Antibody Fv design against a tRNA 2'-phosphotransferase

This site mixes acidic and basic side chains with small hydrophobic patches and exposed backbone, so a binder has to cover nonpolar surface while finding partners for the polar groups it shields from water. The target is tRNA 2'-phosphotransferase 1-like isoform X1 from Macrosteles quadrilineatus.

Target sequence: MNEQNIVQLSKTLSWLLRHGAHKENLPISSDGFLAVEHVLKHKQFNGKCSVKDIEHIVMSDAKKRYTLRTDANGKLEVKANQGHSMKMVLSSTDLPMM

Starting Fv: VH: EVQLQQSGPELVQPGASVKISCKTSGYNFTNFAVHWVKQSHGKSLEWIGGIQPEDGKTSYKQSFKDKATLTVDKSSSTAYMELNSLTSEDSAVYYCATLARFYWGQGTLVTVSA VL: DILLTQSPAILSVSPGERVSFSCRASQSVGSSLHWFQQRINGSPRLLIEYADILSSGIPSRFSGSGSGTDFTLTINSVESEDIADYYCQQTDSTPHTFGSGTKLEIK

The predicted pose of the binder on its target:
């Protein structure tokens, strides 16, 4: 995945999680998590990315704007973190490592 | 890169226990459940259960509730599965997997000798 | 528990042929159905996620289709490296279950 495609997908992901899911009545949780399945099947992503691409967007984001996790049933889900900026970019030892 | 490195093969006697380790690296261990899968000789894959490292919550297939115990050590990013009261039917390759089935360990062969 | 029935148990084809693998679920799993390849002595390798999404790094000759109860994995031109066992897995509900597998042989 090239750097420009990752930047474009990350911007679209932020929009989807902060605004689009609610506007489109997607099943976003009260704490902001959306199943990655809904991201991958969304028209802005479908045919463009897989789970590994979402993982890469989350793990490579210097601002730590996203949380990717598995819920209690093993469902993979992603949220946009609240707008609190991080004063320090995580070191490689603090990131979910690739 | 994400890696799941499992402990080496085990040759054990009936009635014993084994503890298999799955050491992870390259991702945020506490955010993703670790799943364990059994593959008997010449047979299909069977989900044993999963553990969420953040809170230690587990989910088991009913047939494994009294056979397997899943634990984690967050400080070493390692998941464990203990199998108790071993019989020849427990002889299999056991896998750990994480991050929505994308990353798998190399497998751990357990052989229960008669 | 959701039963996944894979058919046939063995497929034997020549290089370059198109091959399809069937997986049927005992109840609807929506699109929460995934396909794995397992070569001899290897770990399972994810091919298709959520019924029809090609996993990263997987050759485009692999594709998936279906929803609900009937799912298909297709290799549009089989290569010798595709000799393996192929499994479907549902993750719609726990326990997560696998099909019994289809062995692909190359003549």
């Amino acid at each position: 995945m090239n750097e420009q495609n990752i930047v474009q997908l990350s911007k679209t992901l932020s929009w989807l999680l902060r605004h689009g899911a609610h506007k489109e009545n997607l099943p976003i949780s009260s704490d902001g998590f959306l199943a990655v399945e809904h991201v991958l099947k969304h028209k802005q992503f479908n045919g463009k990315c897989s789970v590994k691409d979402i993982e890469h967007i989350v793990m490579s984001d210097a601002k730590k704007r996203y949380t990717l996790r598995t819920d209690a049933n093993g469902k993979l889900e992603v949220k946009a973190n609240q707008g609190h900026s991080m004063k320090m970019v995580l070191s490689s030892t603090d990131l979910p490592m690739m | 890169e994400v890696q799941l490195q499992q402990s080496g093969p085990e040759l054990v006697q009936p009635g014993a226990s084994v503890k298999i380790s799955c050491k992870t690296s390259g991702y945020n261990f506490t955010n993703f459940a670790v799943h364990w899968v059994k593959q008997s000789h010449g047979k299909s894959l069977e989900w044993i259960g999963g553990i969420q490292p953040e809170d230690g919550k587990t989910s088991y297939k009913q047939s494994f509730k009294d056979k397997a115990t899943l634990t984690v050590d967050k400080s070493s990013s390692t998941a464990y599965m203990e199998l108790n009261s071993l019989t020849s039917e427990d002889s299999a390759v056991y896998y750990c997997a994480t991050l929505a089935r994308f990353y798998w360990g190399q497998g751990t062969l357990v052989t229960v000798s008669a | 528990d959701i039963l996944l029935t894979q058919s046939p148990a063995i497929l034997s084809v020549s290089p370059g042929e198109r091959v399809s693998f069937s997986c049927r679920a005992s109840q609807s799993v929506g699109s929460s159905l995934h396909w794995f390849q397992q070569r001899i002595n290897g770990s399972p390798r994810l091919l298709i996620e959520y019924a029809d999404i090609l996993s990263s790094g997987i050759p485009s000759r692999f594709s998936g289709s279906g929803s609900g109860t009937d799912f298909t994995l297709t290799i549009n031109s089989v290569e010798s490296e595709d000799i393996a066992d192929y499994y479907c897995q549902q993750t719609d509900s726990t326990p997560h279950t696998f099909g019994s597998g289809t062995k692909l042989e190359i003549k």

All structures here are models, and the effects on binding are estimates that no experiment has tested. Each variant is compared with the parent, meaning the best design so far. Numbering is sequential along each chain, without an antibody scheme. Binder residues are labeled heavy-chain or light-chain, and residues with neither label belong to the target.

1. In CDR-H3, the substitutions are heavy-chain alanine 100 to glycine and heavy-chain phenylalanine 102 to alanine. The original side chains rest against Leu76 and Lys52, respectively. Computed binding goes up, and this variant becomes the parent. The glycine only grazes Leu76, but the new alanine still meets Lys52, now joined by heavy-chain Tyr103, and the backbone of light-chain Ser56 gains a hydrogen bond to Ser50. Less bulk may let neighbors settle closer, though neither substitution is tested alone.

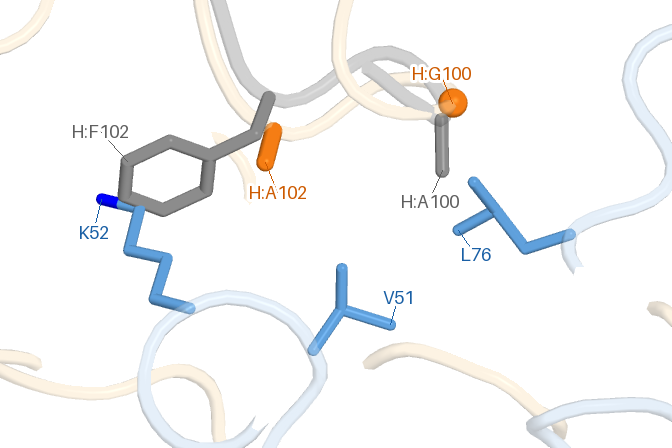
Heavy-chain alanine 100 to glycine and phenylalanine 102 to alanine, with old side chains gray, new ones orange, and target Val51, Lys52 and Leu76 blue. Only one of the repeated predictions is pictured each time, with dashes for its possible hydrogen bonds; a bond that most other predictions lack is treated as absent in the text.

2. This variant changes light-chain tyrosine 50 to isoleucine, light-chain serine 55 to threonine and light-chain threonine 91 to valine. The tyrosine lies against Glu37 and Leu40, the serine skims Ser50 and Lys52, and the threonine's backbone hydrogen-bonds to Lys75. Predicted binding is much weaker. The isoleucine meets Glu37 and Lys41 but misses Leu40, while the new threonine contacts Lys52. The Lys75 bond disappears, as does one between light-chain Ser31 and Glu37. Lost ring coverage and lost hydrogen bonds may both contribute.

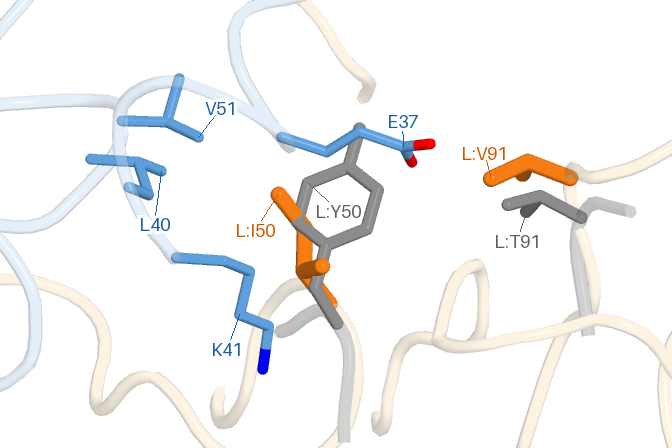
Light-chain tyrosine 50 to isoleucine and threonine 91 to valine, with target Glu37, Leu40, Lys41 and Val51.

3. Changing light-chain histidine 96 to isoleucine replaces a CDR-L3 residue that only brushes Asn73 in the parent. The variant ranks far lower. The isoleucine's contact is equally faint, but heavy-chain Phe32 leaves Leu76 and light-chain Glu49 loses its hydrogen bond to the Val51 backbone, while the heavy chain gains contacts with Asp71 and Ala72. The local contact does not explain the drop; the histidine may help position the two chains.

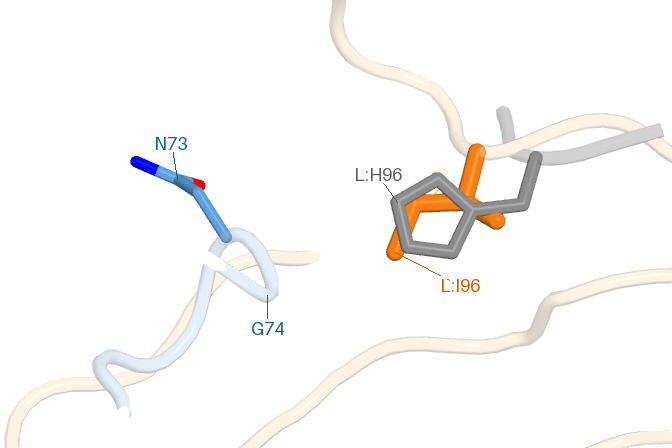
Light-chain histidine 96 to isoleucine, beside target Asn73 and Gly74.

4. Heavy-chain isoleucine 51 to leucine is paired with light-chain serine 56 to isoleucine. The former position has no lasting target contact, while the serine, in CDR-L2, touches Lys52 and bonds through its backbone to Ser50. The pair is expected to hurt considerably. Light-chain Ile56 keeps the Lys52 contact without the bond, and heavy-chain Gln52 picks up Asp71. A branched side chain may disturb the light-chain loop, although either substitution could be responsible.

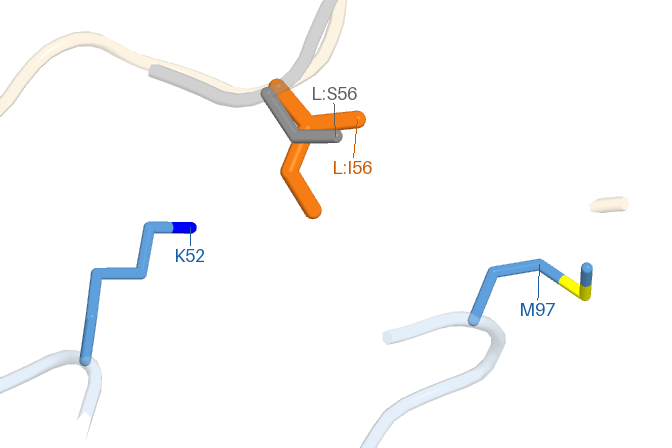
Light-chain serine 56 to isoleucine, with target Lys52 and Met97 and the parent overlaid on the new pose.

5. Light-chain serine 56 to glycine, on its own, removes the small side chain that sits against Lys52. Computed binding goes down. The backbone bond to Ser50 survives but the Lys52 contact does not, suggesting that serine contributes by touching the lysine or by making the loop less flexible.

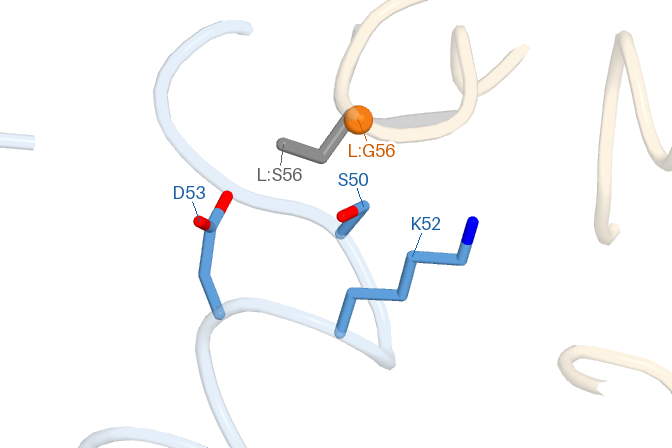
Light-chain serine 56 to glycine, near target Ser50, Lys52 and Asp53.

6. The substitutions are heavy-chain phenylalanine 32 to arginine, light-chain isoleucine 53 to methionine and light-chain threonine 94 to serine. The phenylalanine nestles among Leu68, Arg69 and Leu76, the isoleucine meets Leu40 and Ser50, and the threonine grazes Asn73. Together they are predicted to impair binding severely. The complex cannot be modeled reliably, so its contacts are unknown. Placing a positive charge beside two leucines and an arginine is one plausible cause.

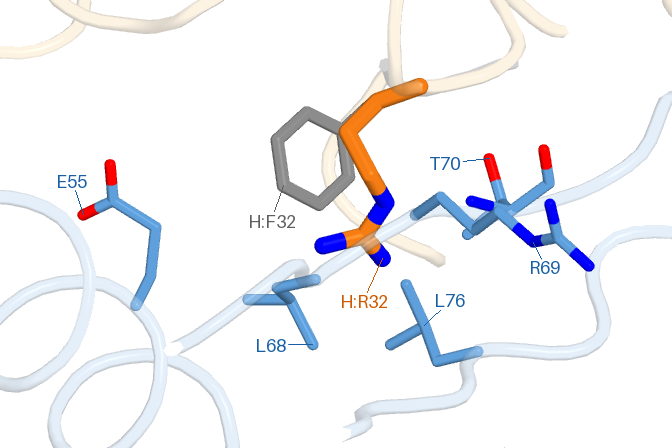
Heavy-chain phenylalanine 32 to arginine, overlaid on the parent's pose with target Glu55, Leu68, Arg69 and Leu76.

7. Heavy-chain alanine 33 to glycine comes with heavy-chain glycine 50 to proline and light-chain tyrosine 50 to serine. The alanine touches Thr70 and bonds to it through the backbone, the original glycine makes no regular contact, and the tyrosine covers Glu37 and Leu40. This variant ranks much lower. No dependable placement emerges. Losing the ring may matter, as in variant 2, but the glycine and proline could also reshape the heavy-chain backbone.

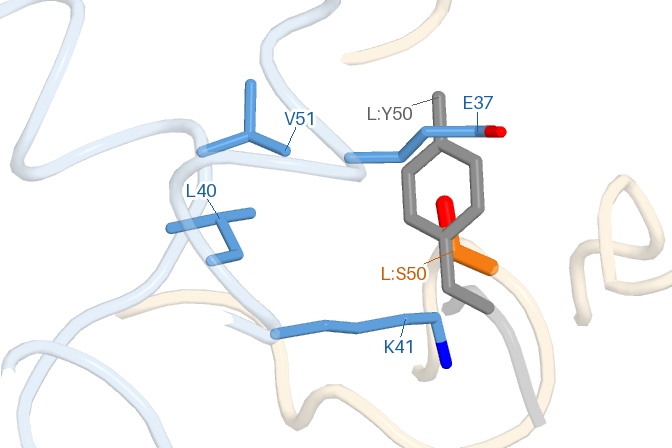
Light-chain tyrosine 50 to serine, with target Glu37, Leu40, Lys41 and Val51.

8. This variant combines heavy-chain glycine 50 to serine, light-chain serine 31 to aspartate and light-chain serine 32 to glycine. The heavy-chain position has no consistent partner, whereas light-chain Ser31 hydrogen-bonds to Glu37 and its neighbor lightly touches the same residue. Computed binding goes down sharply. The model leaves the binding arrangement uncertain, but repulsion between the aspartate and Glu37 is a reasonable suspect.

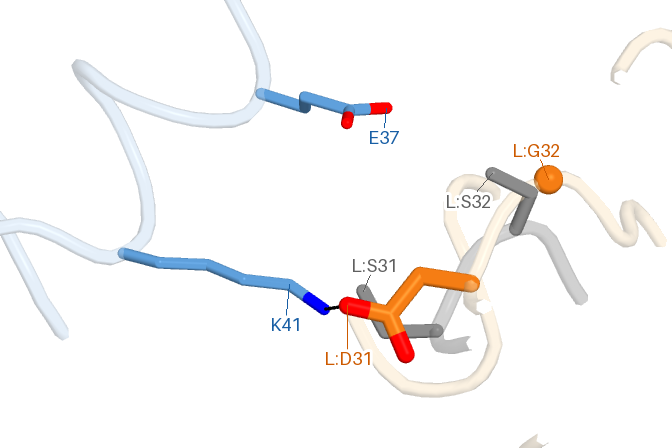
Light-chain serine 31 to aspartate and serine 32 to glycine, with target Glu37 and Lys41.

9. Heavy-chain phenylalanine 32 to tryptophan accompanies heavy-chain tyrosine 103 to leucine and light-chain serine 31 to asparagine. The phenylalanine contacts Leu68, Arg69 and Leu76, the tyrosine Lys52, and the serine Glu37. Predicted binding is weaker. The Fv shifts: the tryptophan keeps both leucines and trades Arg69 for Thr70, while the other two new residues find no stable partner. Light-chain Glu49 loses its Val51 bond and approaches Glu55. Lost contacts and this meeting of negative charges probably share the cost.

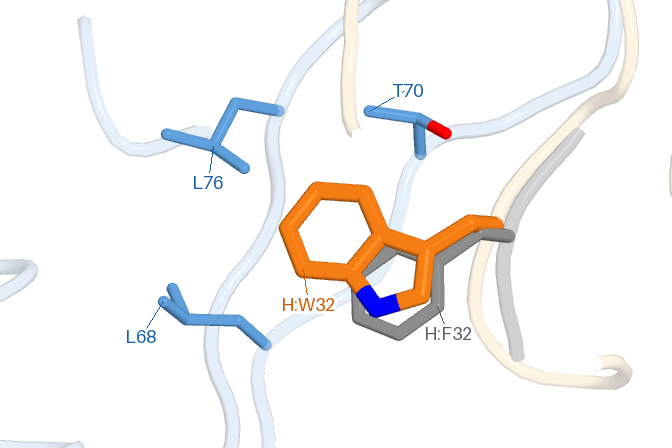
Heavy-chain phenylalanine 32 to tryptophan, with target Leu68, Thr70 and Leu76 and the parent overlaid on the new pose.

10. The changes are light-chain aspartate 52 to tyrosine, light-chain serine 55 to tryptophan and light-chain threonine 91 to glutamine. The aspartate forms a salt bridge with Lys41, the serine skims Ser50 and Lys52, and the threonine's backbone bonds to Lys75. The combination is expected to hurt. None of the new residues makes more than glancing contact, and the Fv moves, losing heavy-chain contacts with Glu55, Leu68 and Leu76. The missing salt bridge or the added bulk could drive that movement.

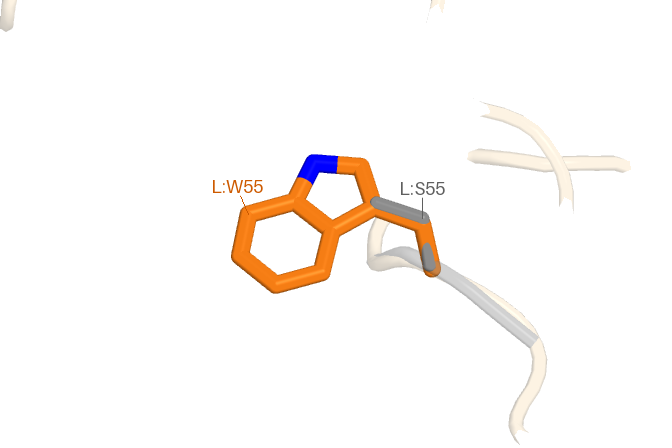
Light-chain serine 55 to tryptophan, with the parent overlaid on the new pose and no target residue near enough to draw.

11. Light-chain serine 31 to aspartate now appears alone, replacing the CDR-L1 hydrogen-bond partner of Glu37. Predicted binding is far weaker. The aspartate holds no contact, and in the shifted complex the heavy chain loses contacts with Glu55, Leu68 and Leu76 while light-chain Glu49 nears Glu55. Serine can donate a hydrogen bond to a carboxylate, whereas aspartate would likely repel it. This substitution could also account for much of the drop in variant 8.

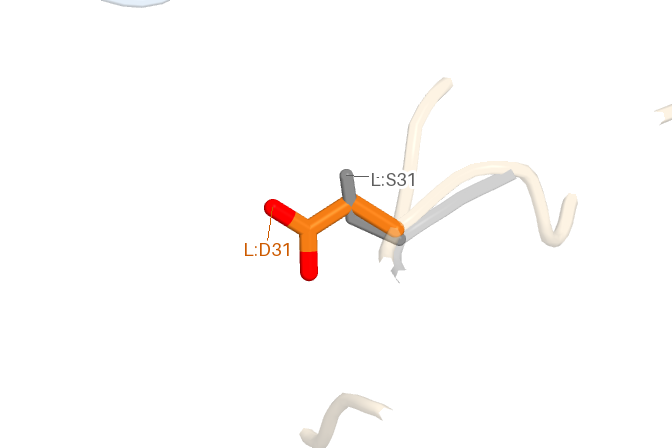
Light-chain serine 31 to aspartate, with the parent superimposed on the new pose and no target residue within drawing range.

12. Light-chain serine 31 to lysine is combined with light-chain glutamate 49 to leucine. The serine bonds to Glu37, and the glutamate, a framework residue, lies against Val51 and hydrogen-bonds to its backbone. The variant ranks far lower. There is no trustworthy model of its contacts. Lysine complements Glu37 in charge but may be too long, and a leucine side chain cannot hydrogen-bond; the two effects cannot be separated.

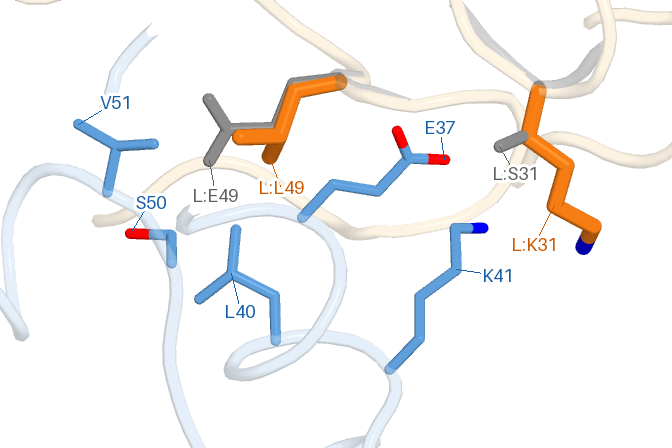
Light-chain glutamate 49 to leucine and serine 31 to lysine, overlaid on the parent's pose with target Glu37, Leu40, Lys41, Ser50 and Val51.

13. Light-chain serine 32 to tyrosine enlarges a CDR-L1 residue that scarcely reaches Glu37. The substitution is predicted to improve binding and is carried into the new parent. The tyrosine lies against both Glu37 and Lys75, and the backbone of light-chain Asp92 gains a hydrogen bond to Lys75. The ring probably fills spare room along the carbon stems of these charged side chains.

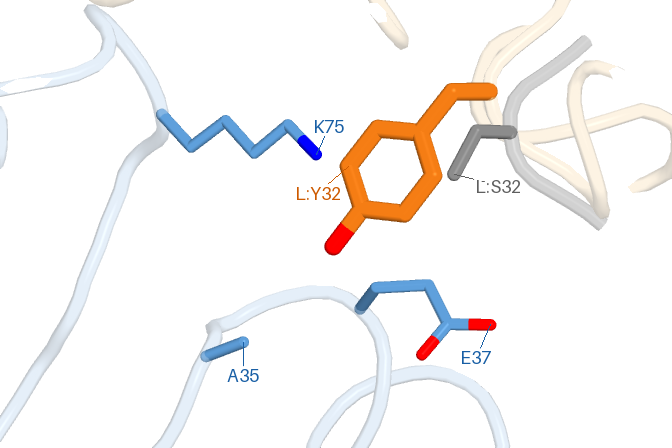
Light-chain serine 32 to tyrosine, with target Ala35, Glu37 and Lys75.

14. In CDR-H1, heavy-chain asparagine 31 to histidine joins heavy-chain alanine 33 to valine. The asparagine hydrogen-bonds to the Leu68 backbone, rests on Arg69 and pairs backbone to backbone with Thr70, to which the alanine also bonds. Computed binding goes down. The histidine touches Leu68 but bonds to Glu55, and the valine touches Thr70 without bonding. Heavy-chain Gln52 also loses its Thr70 bond. Disrupting this strand network apparently outweighs new bonds from light-chain Ser56 to Ser50, Lys52 and Asp53.

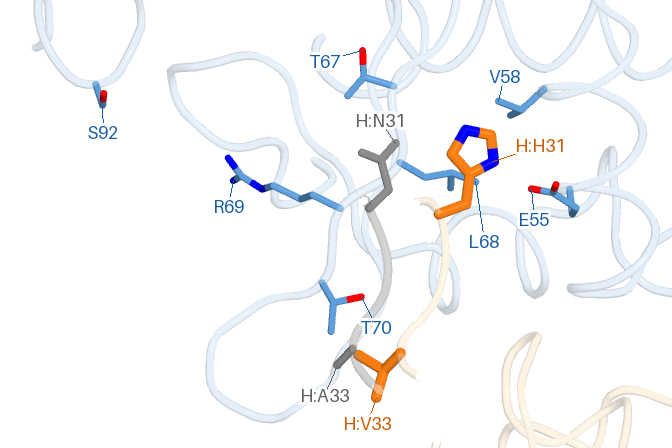
Heavy-chain asparagine 31 to histidine and alanine 33 to valine, with target Glu55, Leu68, Arg69 and Thr70.

15. The substitutions are heavy-chain alanine 33 to methionine, heavy-chain leucine 99 to isoleucine and light-chain serine 93 to lysine. The alanine touches and bonds to Thr70, the leucine meets Glu55, and the serine has no persistent contact. Predicted binding is stronger, and all three pass into the parent. The methionine keeps both Thr70 interactions and reaches Gly74, the isoleucine stays on Glu55, and the lysine remains unpartnered. Heavy-chain Gln52 adds contact with Thr70 and a bond to the Asp71 backbone. Methionine's flexible, unbranched chain may add coverage without disturbing the strand bonds, but its share is not isolated.

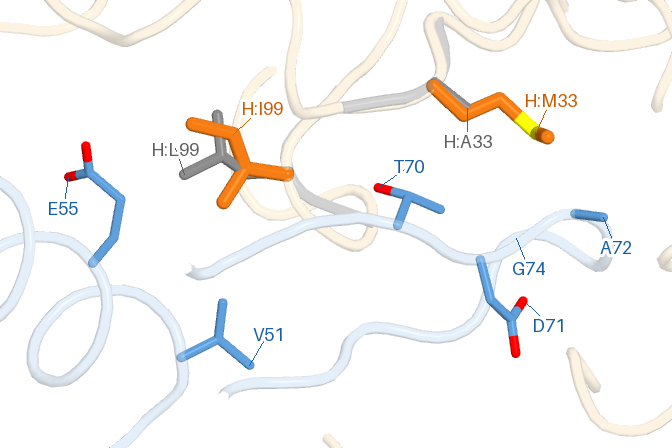
Heavy-chain alanine 33 to methionine and leucine 99 to isoleucine, with target Glu55, Thr70, Asp71 and Gly74.

16. This variant changes heavy-chain asparagine 31 to tyrosine, heavy-chain methionine 33 to threonine and heavy-chain isoleucine 99 to valine. The asparagine engages Leu68 through Thr70, the methionine Thr70 and Gly74, and the isoleucine Glu55. The result ranks lower. The tyrosine meets Val58 and Leu68 without the asparagine's bonds, the threonine bonds to Thr70 but misses Gly74, and the valine retains Glu55. Heavy-chain Gln52 again loses its Thr70 bond, suggesting the same weakness as in variant 14.

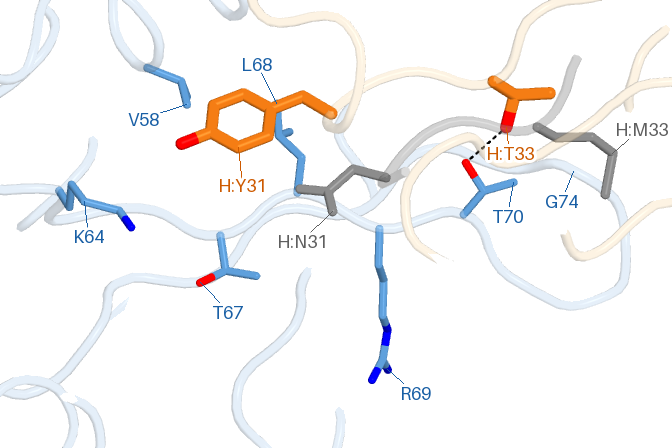
Heavy-chain asparagine 31 to tyrosine and methionine 33 to threonine, with target Val58, Leu68, Arg69, Thr70 and Gly74.

17. Heavy-chain asparagine 31 to leucine comes with heavy-chain glutamine 52 to glutamate and light-chain isoleucine 53 to leucine. Between them, the two amide residues bond to the backbone of Leu68, Thr70 and Asp71, while the isoleucine contacts Leu40, Lys41 and Ser50. The set is expected to hurt greatly. In a shifted complex, heavy-chain Leu31 touches Glu55, Met59 and Leu68 without hydrogen bonds, the glutamate bonds only to Thr70, and light-chain Leu53 keeps only Leu40. Added nonpolar contact seems a poor replacement for the backbone bonds.

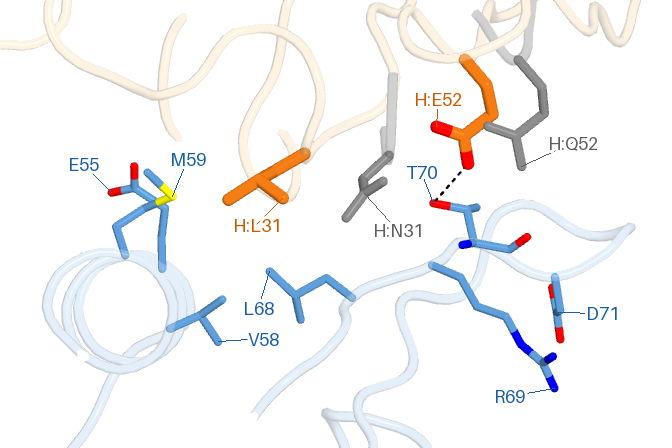
Heavy-chain asparagine 31 to leucine and glutamine 52 to glutamate, with target Glu55, Met59, Leu68, Thr70 and Asp71.

18. Heavy-chain glutamine 52 to leucine is paired with light-chain tyrosine 50 to tryptophan. The glutamine bonds to the backbone of Thr70 and Asp71, and the tyrosine covers Glu37 and Leu40. The pair is predicted to impair binding. The tryptophan keeps those contacts and adds Val36 and Val51, and light-chain Tyr32 gains a bond to Glu37, but the leucine hardly reaches Thr70. The lost glutamine bonds are the likelier cause, and the effect of tryptophan alone remains unknown.

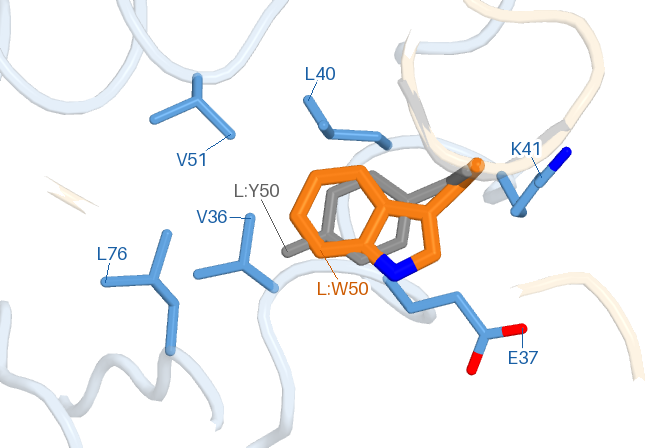
Light-chain tyrosine 50 to tryptophan, with target Val36, Glu37, Leu40, Lys41 and Val51.

The best design overall is variant 15, whose predicted binding is much stronger than that of the starting Fv and whose interface is modeled with confidence. It carries heavy-chain Met33, Ile99, Gly100 and Ala102, together with light-chain Tyr32 and Lys93.

Final Fv: VH: EVQLQQSGPELVQPGASVKISCKTSGYNFTNFMVHWVKQSHGKSLEWIGGIQPEDGKTSYKQSFKDKATLTVDKSSSTAYMELNSLTSEDSAVYYCATIGRAYWGQGTLVTVSA VL: DILLTQSPAILSVSPGERVSFSCRASQSVGSYLHWFQQRINGSPRLLIEYADILSSGIPSRFSGSGSGTDFTLTINSVESEDIADYYCQQTDKTPHTFGSGTKLEIK

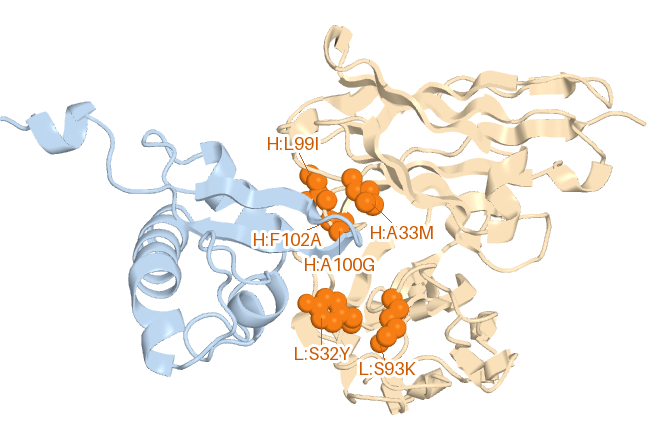
The whole final complex, with the target pale blue, the binder pale orange, and side chains that differ from the start as orange spheres.

Along the target strand from Leu68 to Asp71, the predictions favor hydrogen bonds to the backbone, supplied by the amide residues heavy-chain Asn31 and Gln52. Beside them, they favor the ring of heavy-chain Phe32 against Leu68, Arg69 and Leu76, and an unbranched residue such as methionine at heavy-chain position 33. Small residues at heavy-chain positions 100 and 102 are favored as a pair, with an aliphatic side chain at heavy-chain position 99 against Glu55.

Around Glu37, Leu40 and Lys41, the preferred arrangement has aromatic rings at light-chain positions 32 and 50, a small hydrogen-bond donor at light-chain position 31, a salt bridge from light-chain Asp52 and nonpolar contact from light-chain Ile53. It also retains light-chain Glu49 at the Val51 backbone, light-chain Ser56 by Ser50 and Lys52, and light-chain His96 near Asn73. Single substitutions argue against an acid at light-chain position 31, glycine at light-chain position 56 and isoleucine at light-chain position 96. With less certainty, the combined variants argue against a charge at heavy-chain position 32 and against trading the strand's hydrogen bonds for more hydrophobic contact.